# Shaping a nanobody against the toxin RelE

The starting design is a 115-residue nanobody that sits against the strands and neighbouring loops of RelE, a bacterial addiction module toxin. Its CDR2 lies across the target's Lys4, Glu6, Ile73, Thr75 and Val77. CDR1 and CDR3 meet at target Ile79, and CDR3 also reaches Gln68, Asp70 and the loop from Leu48 to Pro55. Framework residues hold the edge at target Asp70 and Asp72.

Target sequence: MKYKIEITEDVKTDLSWFKAQERKEILTGIKEQLLHEPMKETRNRKKLRDNSVAPWELRLGKYRIFYQVDNDIVTVVVISVGMKKHNILYIRGKEIKI

Starting nanobody: EVQLVESGGGLVQAGESLRLSCAASGSISNILGMGWYRQPPGKQREGVAAIFSGGNTNYAESVKGRFAISKANAKNTVYLQMNSLRPEDTAVYYCKVLKIRRTYWGQGTQVTVSS

The two are predicted to dock like this:
């Protein structure tokens, strides 16, 4: 089952904090990892406990992609994109604690 | 909390049209998407159409070309134009608002399509 991937305007703003090569890597990884079985936990896809960011996390090296799935309309909604630097998560340059 | 008010359901003959509306109120900031879902008699709830905060839409294959979703942002109201209705479109239609980790549902409105 192939999911539609929705990138919100907020995520487009998140991505503007990355260099062009980094954005391409992130978007490619989103397509490769979330088109199929986005709610199956793997080494890179984790269901998150209660937090203000998202119910799911995709790990692509240092990048972190936060997402939510609407199974009824077969859609992945990407909520935020950030990166880890020295084990601290940053979204738009701001430290975010999960 | 988000409150949802649905309207526009009813009984129609096959081939006719209906327009559903759903007005959202309450904590309406940061909505990720709004959409329509339906539960046919004796079946599980299924997705019909959704519109996301960026304006993109998604439709179930069974309704593509017949149904159109739209949103009036100033009113936080989503509409479902249902054309060329068929008996298999008979269902309770629910409005849904999607927020981070939260889903809010309307009470549902009955759509019945007779042959």
């Amino acid at each position: 089952m192939k999911y539609k991937i929705e990138i919100t305007e907020d995520v487009k703003t998140d991505l503007s904090w990355f260099k062009a090569q980094e954005r391409k890597e992130i978007l490619t990884g989103i397509k490769e990892q979330l088109l199929h079985e986005p709610m199956k936990e793997t080494r890179n896809r984790k269901k998150l406990r209660d937090n203000s960011v998202a119910p799911w996390e995709l790990r692509l090296g240092k990048y972190r992609i936060f997402y939510q799935v609407d199974n009824d309309i077969v859609t992945v909604v990407v909520i935020s994109v950030g990166m880890k630097k020295h084990n601290i998560l940053y979204i738009r340059g701001k430290e975010i604690k999960i | 909390e988000v409150q949802l008010v649905e309207s526009g359901g009813g009984l129609v003959q096959a081939g006719e049209s209906l327009r559903l509306s759903c007005a959202a109120s309450g904590s309406i900031s940061n909505i990720l998407g709004m959409g329509w879902y339906r539960q046919p008699p004796g079946k599980q709830r299924e997705g019909v159409a959704a519109i996301f905060s960026g304006g993109n839409t998604n439709y179930a294959e069974s309704v593509k070309g017949r149904f159109a979703i739209s949103k009036a942002n100033a009113k936080n109201t989503v509409y479902l134009q249902m054309n060329s209705l068929r008996p298999e479109d008979t269902a309770v239609y629910y409005c849904k608002v999607l927020k981070i980790r939260r889903t809010y549902w309307g009470q549902g409105t009955q759509v019945t399509v007779s042959s």

Numbering is sequential along each chain, with no antibody scheme. All structures and binding effects here come from computation, not measurement. Each mutant is built on and compared with the baseline, the best design so far.

## CDR2 and the target's strands

With Ala50Pro, the nanobody is predicted to bind worse. Both side chains touch target Ile73, but the framework loses its hydrogen bonds from Tyr37 to target Asp70 and from Gly47 to target Asp72. Proline's constrained backbone may shift the way this face settles. Ala50 stays.

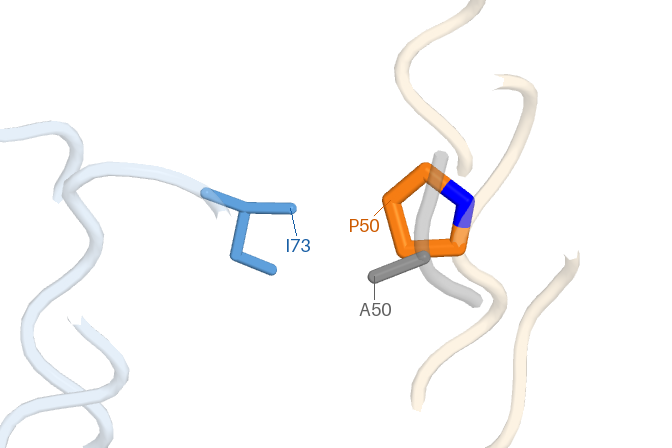
Ala50Pro beside target Ile73, with the old side chain gray, the new one orange and target residues blue. In every panel, a dashed line is a polar contact in that particular model; the discussion ignores those that don't recur across predictions.

Given Phe52Tyr, Gly54Leu and Asn58Gln together, predicted binding rises. Tyr52 keeps the ring against target Glu6, Thr75 and Val77 and adds a hydrogen bond to Asp70. Where glycine only grazed target Glu9, Leu54 covers Ile7, Thr8, Glu9 and Lys12. Gln58 gives up asparagine's hydrogen bonds to target Ile73 and Thr75. This mutant cannot apportion the credit, and all three substitutions enter the baseline.

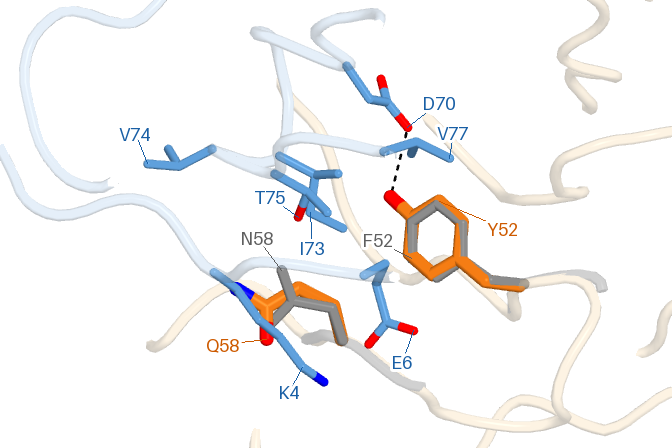
Phe52Tyr and Asn58Gln among target Lys4, Glu6, Asp70, Ile73, Thr75 and Val77.

Combining Tyr52His, Asn56Tyr and Gln58Tyr sends predicted binding sharply down. No reliable complex emerges, so the new contacts are unknown. The substitutions shrink the ring at 52 and put bulky rings where amides met target Glu6, Lys4 and Ile73, and any of them could be responsible. The baseline stands.

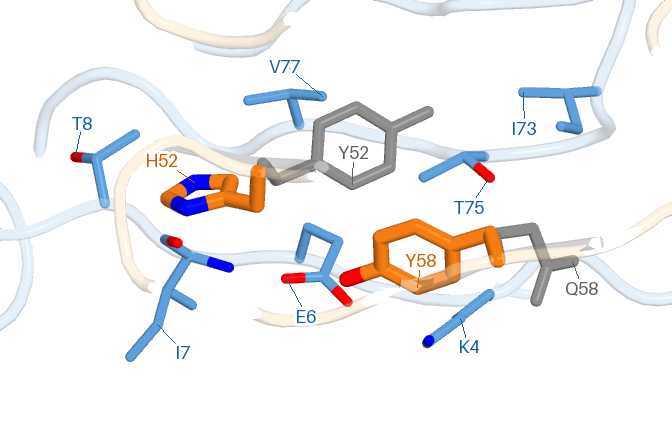
Tyr52His and Gln58Tyr overlaid on the baseline's pose, near target Lys4, Glu6, Ile73 and Thr75.

Ser53His is predicted to undermine the interaction severely. Serine only brushes target Ile7, Thr8 and Glu9, and the mutant cannot be placed with confidence. A rigid ring may fit this spot poorly, so Ser53 is kept.

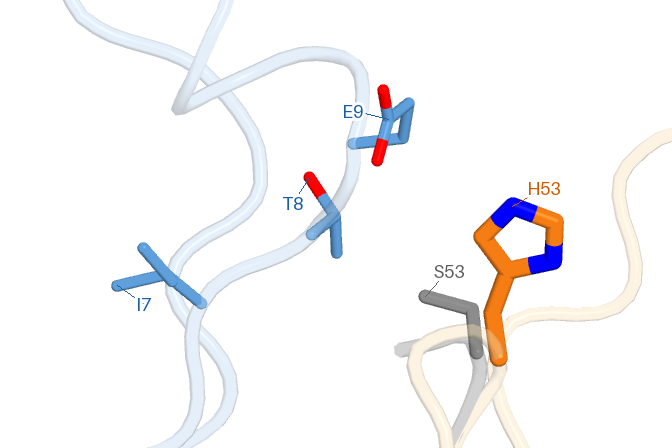
Ser53His overlaid on the baseline's pose, beside target Ile7, Thr8 and Glu9.

If Tyr52Phe is made alone, the nanobody is expected to bind worse. The ring still meets target Glu6, Thr75 and Val77, but the hydrogen bond to Asp70 goes, and the binder's Ala50 and Gln58 slip off target Ile73. Only the hydroxyl has been removed, which suggests it helps seat CDR2. Tyr52 stays.

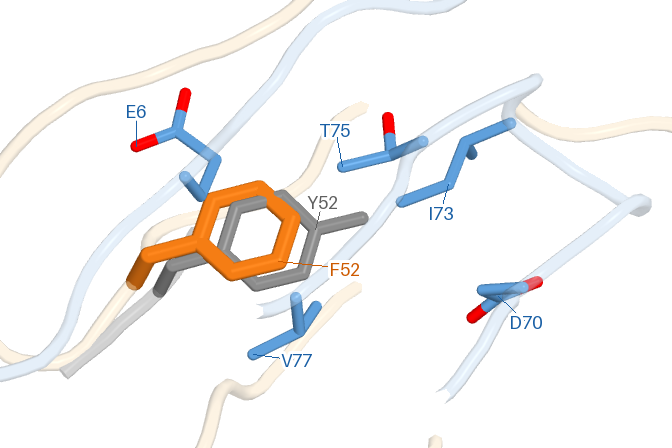
Tyr52Phe among target Glu6, Asp70, Ile73, Thr75 and Val77.

## Around target Asp70 and Ile79

Predicted binding drops steeply with Leu98Lys. Leucine in CDR3 rests against target Asp70, and although lysine might seem a natural partner for that acid, the mutant has no dependable placement. The binder's Lys96 already pairs with Asp70, so another positive charge may be unwelcome. Leu98 remains.

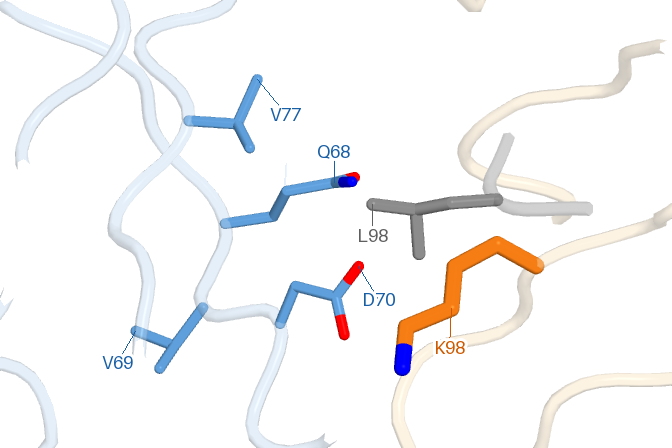
Leu98Lys near target Gln68, Val69, Asp70 and Val77.

For Leu54Ile, Tyr59Lys and Lys96Leu together, modelled binding goes far down. The complex is too uncertain to read. Tyr59 had no steady contact, while Leu54 covered the target's Ile7 to Lys12 patch. Leucine at 96 cannot form lysine's salt bridge to target Asp70, a plausible but unisolated cause. None is kept.

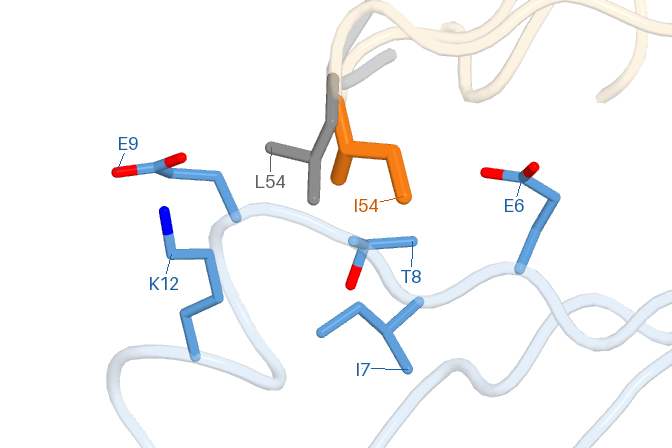
Leu54Ile overlaid on the baseline's pose, near target Ile7, Thr8, Glu9 and Lys12.

Leu32Ser greatly weakens the predicted interaction. This CDR1 leucine lies against target Val77 and Ile79. Serine trades that for a hydrogen bond to target Gln68, while the binder's Arg101 loses its backbone bond to the same residue. A small polar group seems a poor substitute for hydrophobic cover, and Leu32 stays.

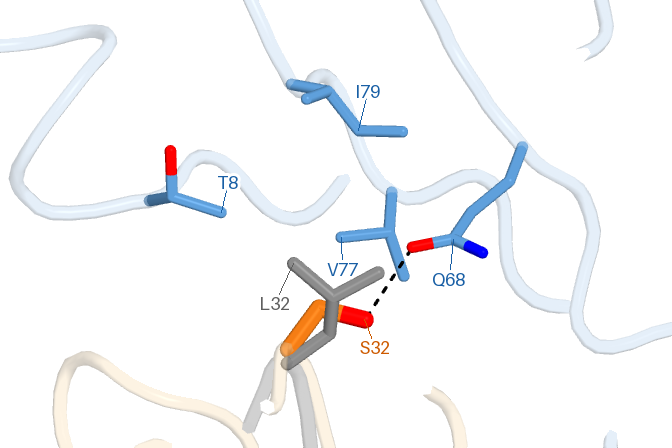
Leu32Ser near target Thr8, Gln68, Val77 and Ile79.

## The CDR2 turn and the CDR3 tip

If Tyr52Phe, Leu54Gly and Asn56Ser are combined, the nanobody is predicted to bind worse. The bond from position 52 to target Asp70 disappears, and glycine merely skims the patch leucine covered. Ser56 still hydrogen-bonds to target Glu6 but no longer nestles against it. Tyr52Phe is unfavorable by itself, so the other two cannot be judged separately. The baseline holds.

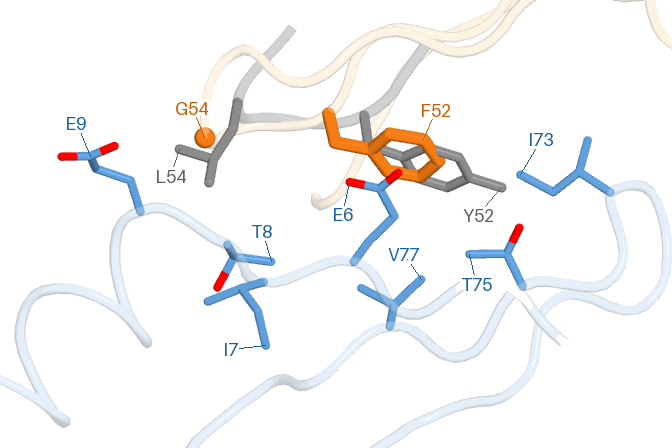
Tyr52Phe and Leu54Gly near target Glu6, Ile7, Thr8, Glu9 and Val77.

Given Leu54His, Tyr59Asp and Arg101Asn, computed binding drops. His54 touches only target Glu9, and position 59 still has no steady partner. Arg101 hydrogen-bonded to the backbone of target Leu48, Asn51 and Ala54, of which the shorter asparagine reaches only Asn51, though it keeps the Pro55 and Gln68 contacts. Either loss could matter, and the mutant is set aside.

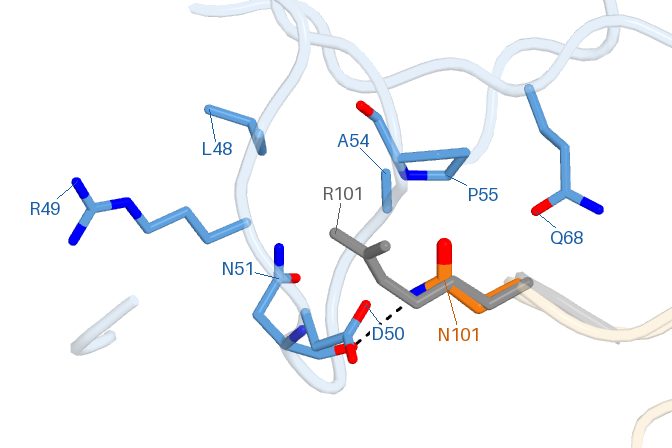
Arg101Asn beside target Leu48, Asn51, Ala54, Pro55 and Gln68.

On reverting position 58 with Gln58Asn, predicted binding goes up. Both amides lie against target Lys4 and Ile73, but asparagine, one carbon shorter, restores the hydrogen bonds to Thr75 and the backbone of Ile73. The earlier glutamine was probably a cost masked by its companions. Asn58 joins the baseline.

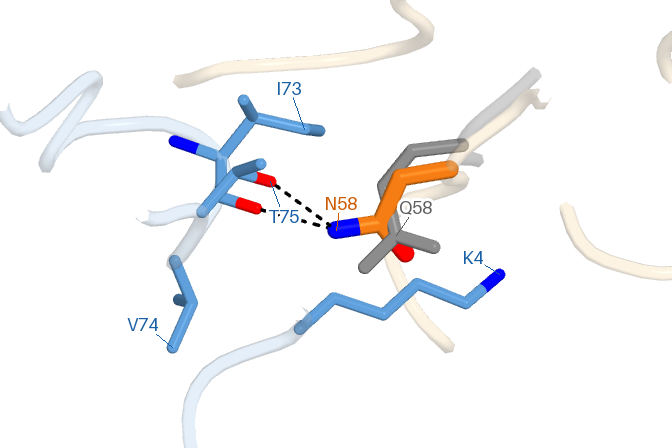
Gln58Asn among target Lys4, Ile73, Val74 and Thr75.

Ser53Gln, Lys96Arg and Ile100Leu together reinforce the predicted interaction. Gln53 turns a glancing contact into a fit against target Thr8 and a hydrogen bond to the backbone of Glu9, perhaps because it can flex where histidine cannot. Arg96 preserves the salt bridge to target Asp70, and Leu100 stays against target Ile79. The binder's Asn58 gains a bond to the backbone of target Val74, while Tyr37 and Gly47 lose their hydrogen bonds. No substitution is isolated, and all three are carried forward.

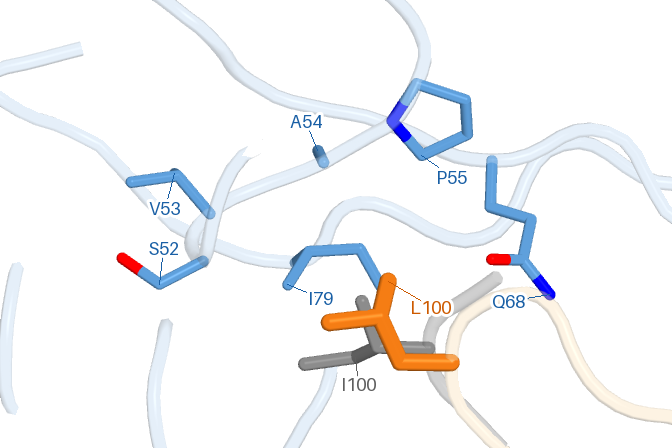
Ile100Leu near target Val53, Ala54, Pro55, Gln68 and Ile79.

## The centre of the interface

If Arg96Leu, Leu100Ala and Arg101His are made, the nanobody is expected to bind far worse. No trustworthy arrangement is found. The mutant removes the charge facing target Asp70, trims the side chain on Ile79 and shortens the one reaching the Asn51 loop, so the blame cannot be assigned. The baseline is unchanged.

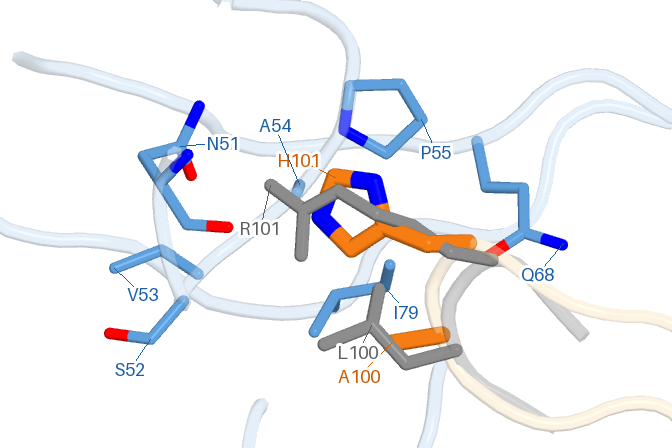
Arg101His and Leu100Ala near target Asn51, Ala54, Pro55, Gln68 and Ile79.

With Leu32Trp, Ala50Gly and Lys99His, predicted binding falls heavily. The binding geometry is again unresolved. Tryptophan may be too large beside target Ile79, and glycine removes the methyl that met target Ile73. Lys99 bonded to target Gln68 through its backbone, so that contact says little about histidine. None is adopted.

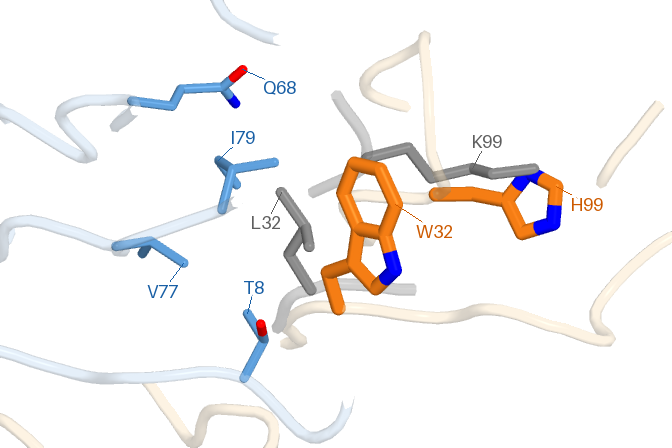
Leu32Trp and Lys99His overlaid on the baseline's pose, near target Gln68, Val77 and Ile79.

As for Tyr52Gln, modelled binding goes down a long way. Tyrosine spans target Glu6, Thr75 and Val77 and by now hydrogen-bonds to both Asp70 and Thr75, whereas glutamine touches only Glu6. The binder's Thr57 also lets go of target Lys4, and Asn58 of target Ile73. The ring appears to support its neighbours, and it stays.

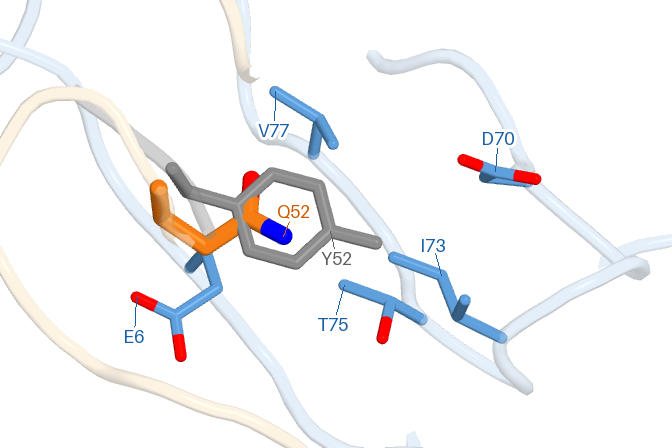
Tyr52Gln among target Glu6, Asp70, Ile73, Thr75 and Val77.

Due to Tyr52Arg, the predicted interaction is badly undermined. Target Glu6 and Asp70 are close by, yet the mutant finds no convincing position. Charge apparently cannot replace tyrosine's ring and hydroxyl, so Tyr52 is retained.

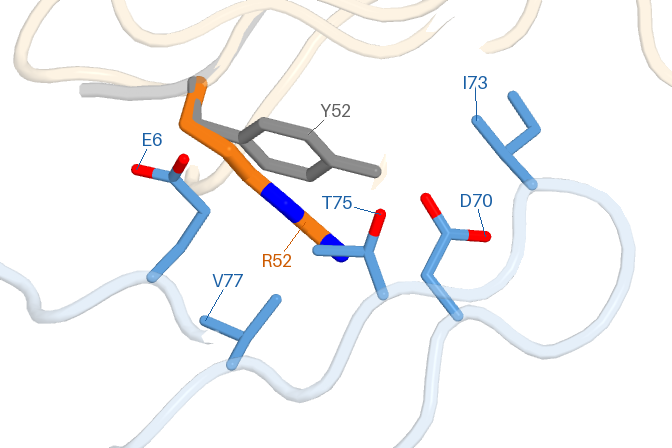
Tyr52Arg overlaid on the baseline's pose, among target Glu6, Asp70, Thr75 and Val77.

## What RelE wants from a binder

The best design carries Phe52Tyr, Ser53Gln, Gly54Leu, Lys96Arg and Ile100Leu. It is predicted to bind far better than the start, with a confidently modelled interface.

Final nanobody: EVQLVESGGGLVQAGESLRLSCAASGSISNILGMGWYRQPPGKQREGVAAIYQLGNTNYAESVKGRFAISKANAKNTVYLQMNSLRPEDTAVYYCRVLKLRRTYWGQGTQVTVSS

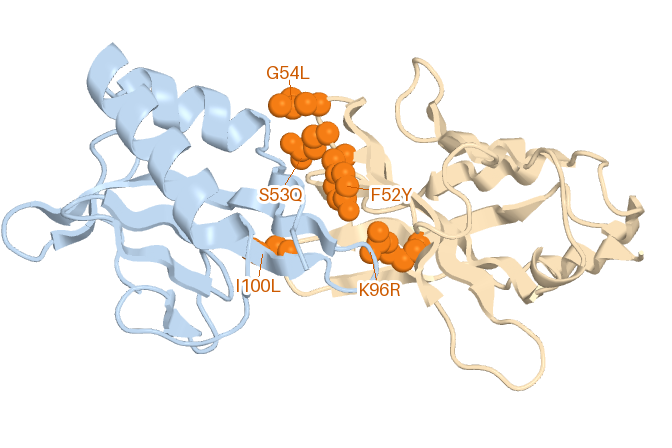
The final complex, with the target pale blue, the binder pale orange and side chains that differ from the start as orange spheres.

The predictions most clearly favor tyrosine at binder position 52, its ring over target Glu6, Thr75 and Val77 and its hydroxyl at Asp70. They also favor a short amide at 58 for target Ile73 and Thr75, leucine at 32 against target Ile79, and leucine at 98 beside target Asp70.

With less certainty, since these positions changed only in groups, they favor a positive charge at 96 for target Asp70, a branched hydrophobic residue at 100 for Ile79, and arginine at 101 for the Asn51 loop. The same caution applies to Gln53 and Leu54 near target Glu9.

The predictions argue against proline at 50, histidine at 53, serine at 32 and trading away the tyrosine at 52. A nearby acid is not reason enough to add a positive charge, as both Lys98 and Arg52 are predicted to bind far worse.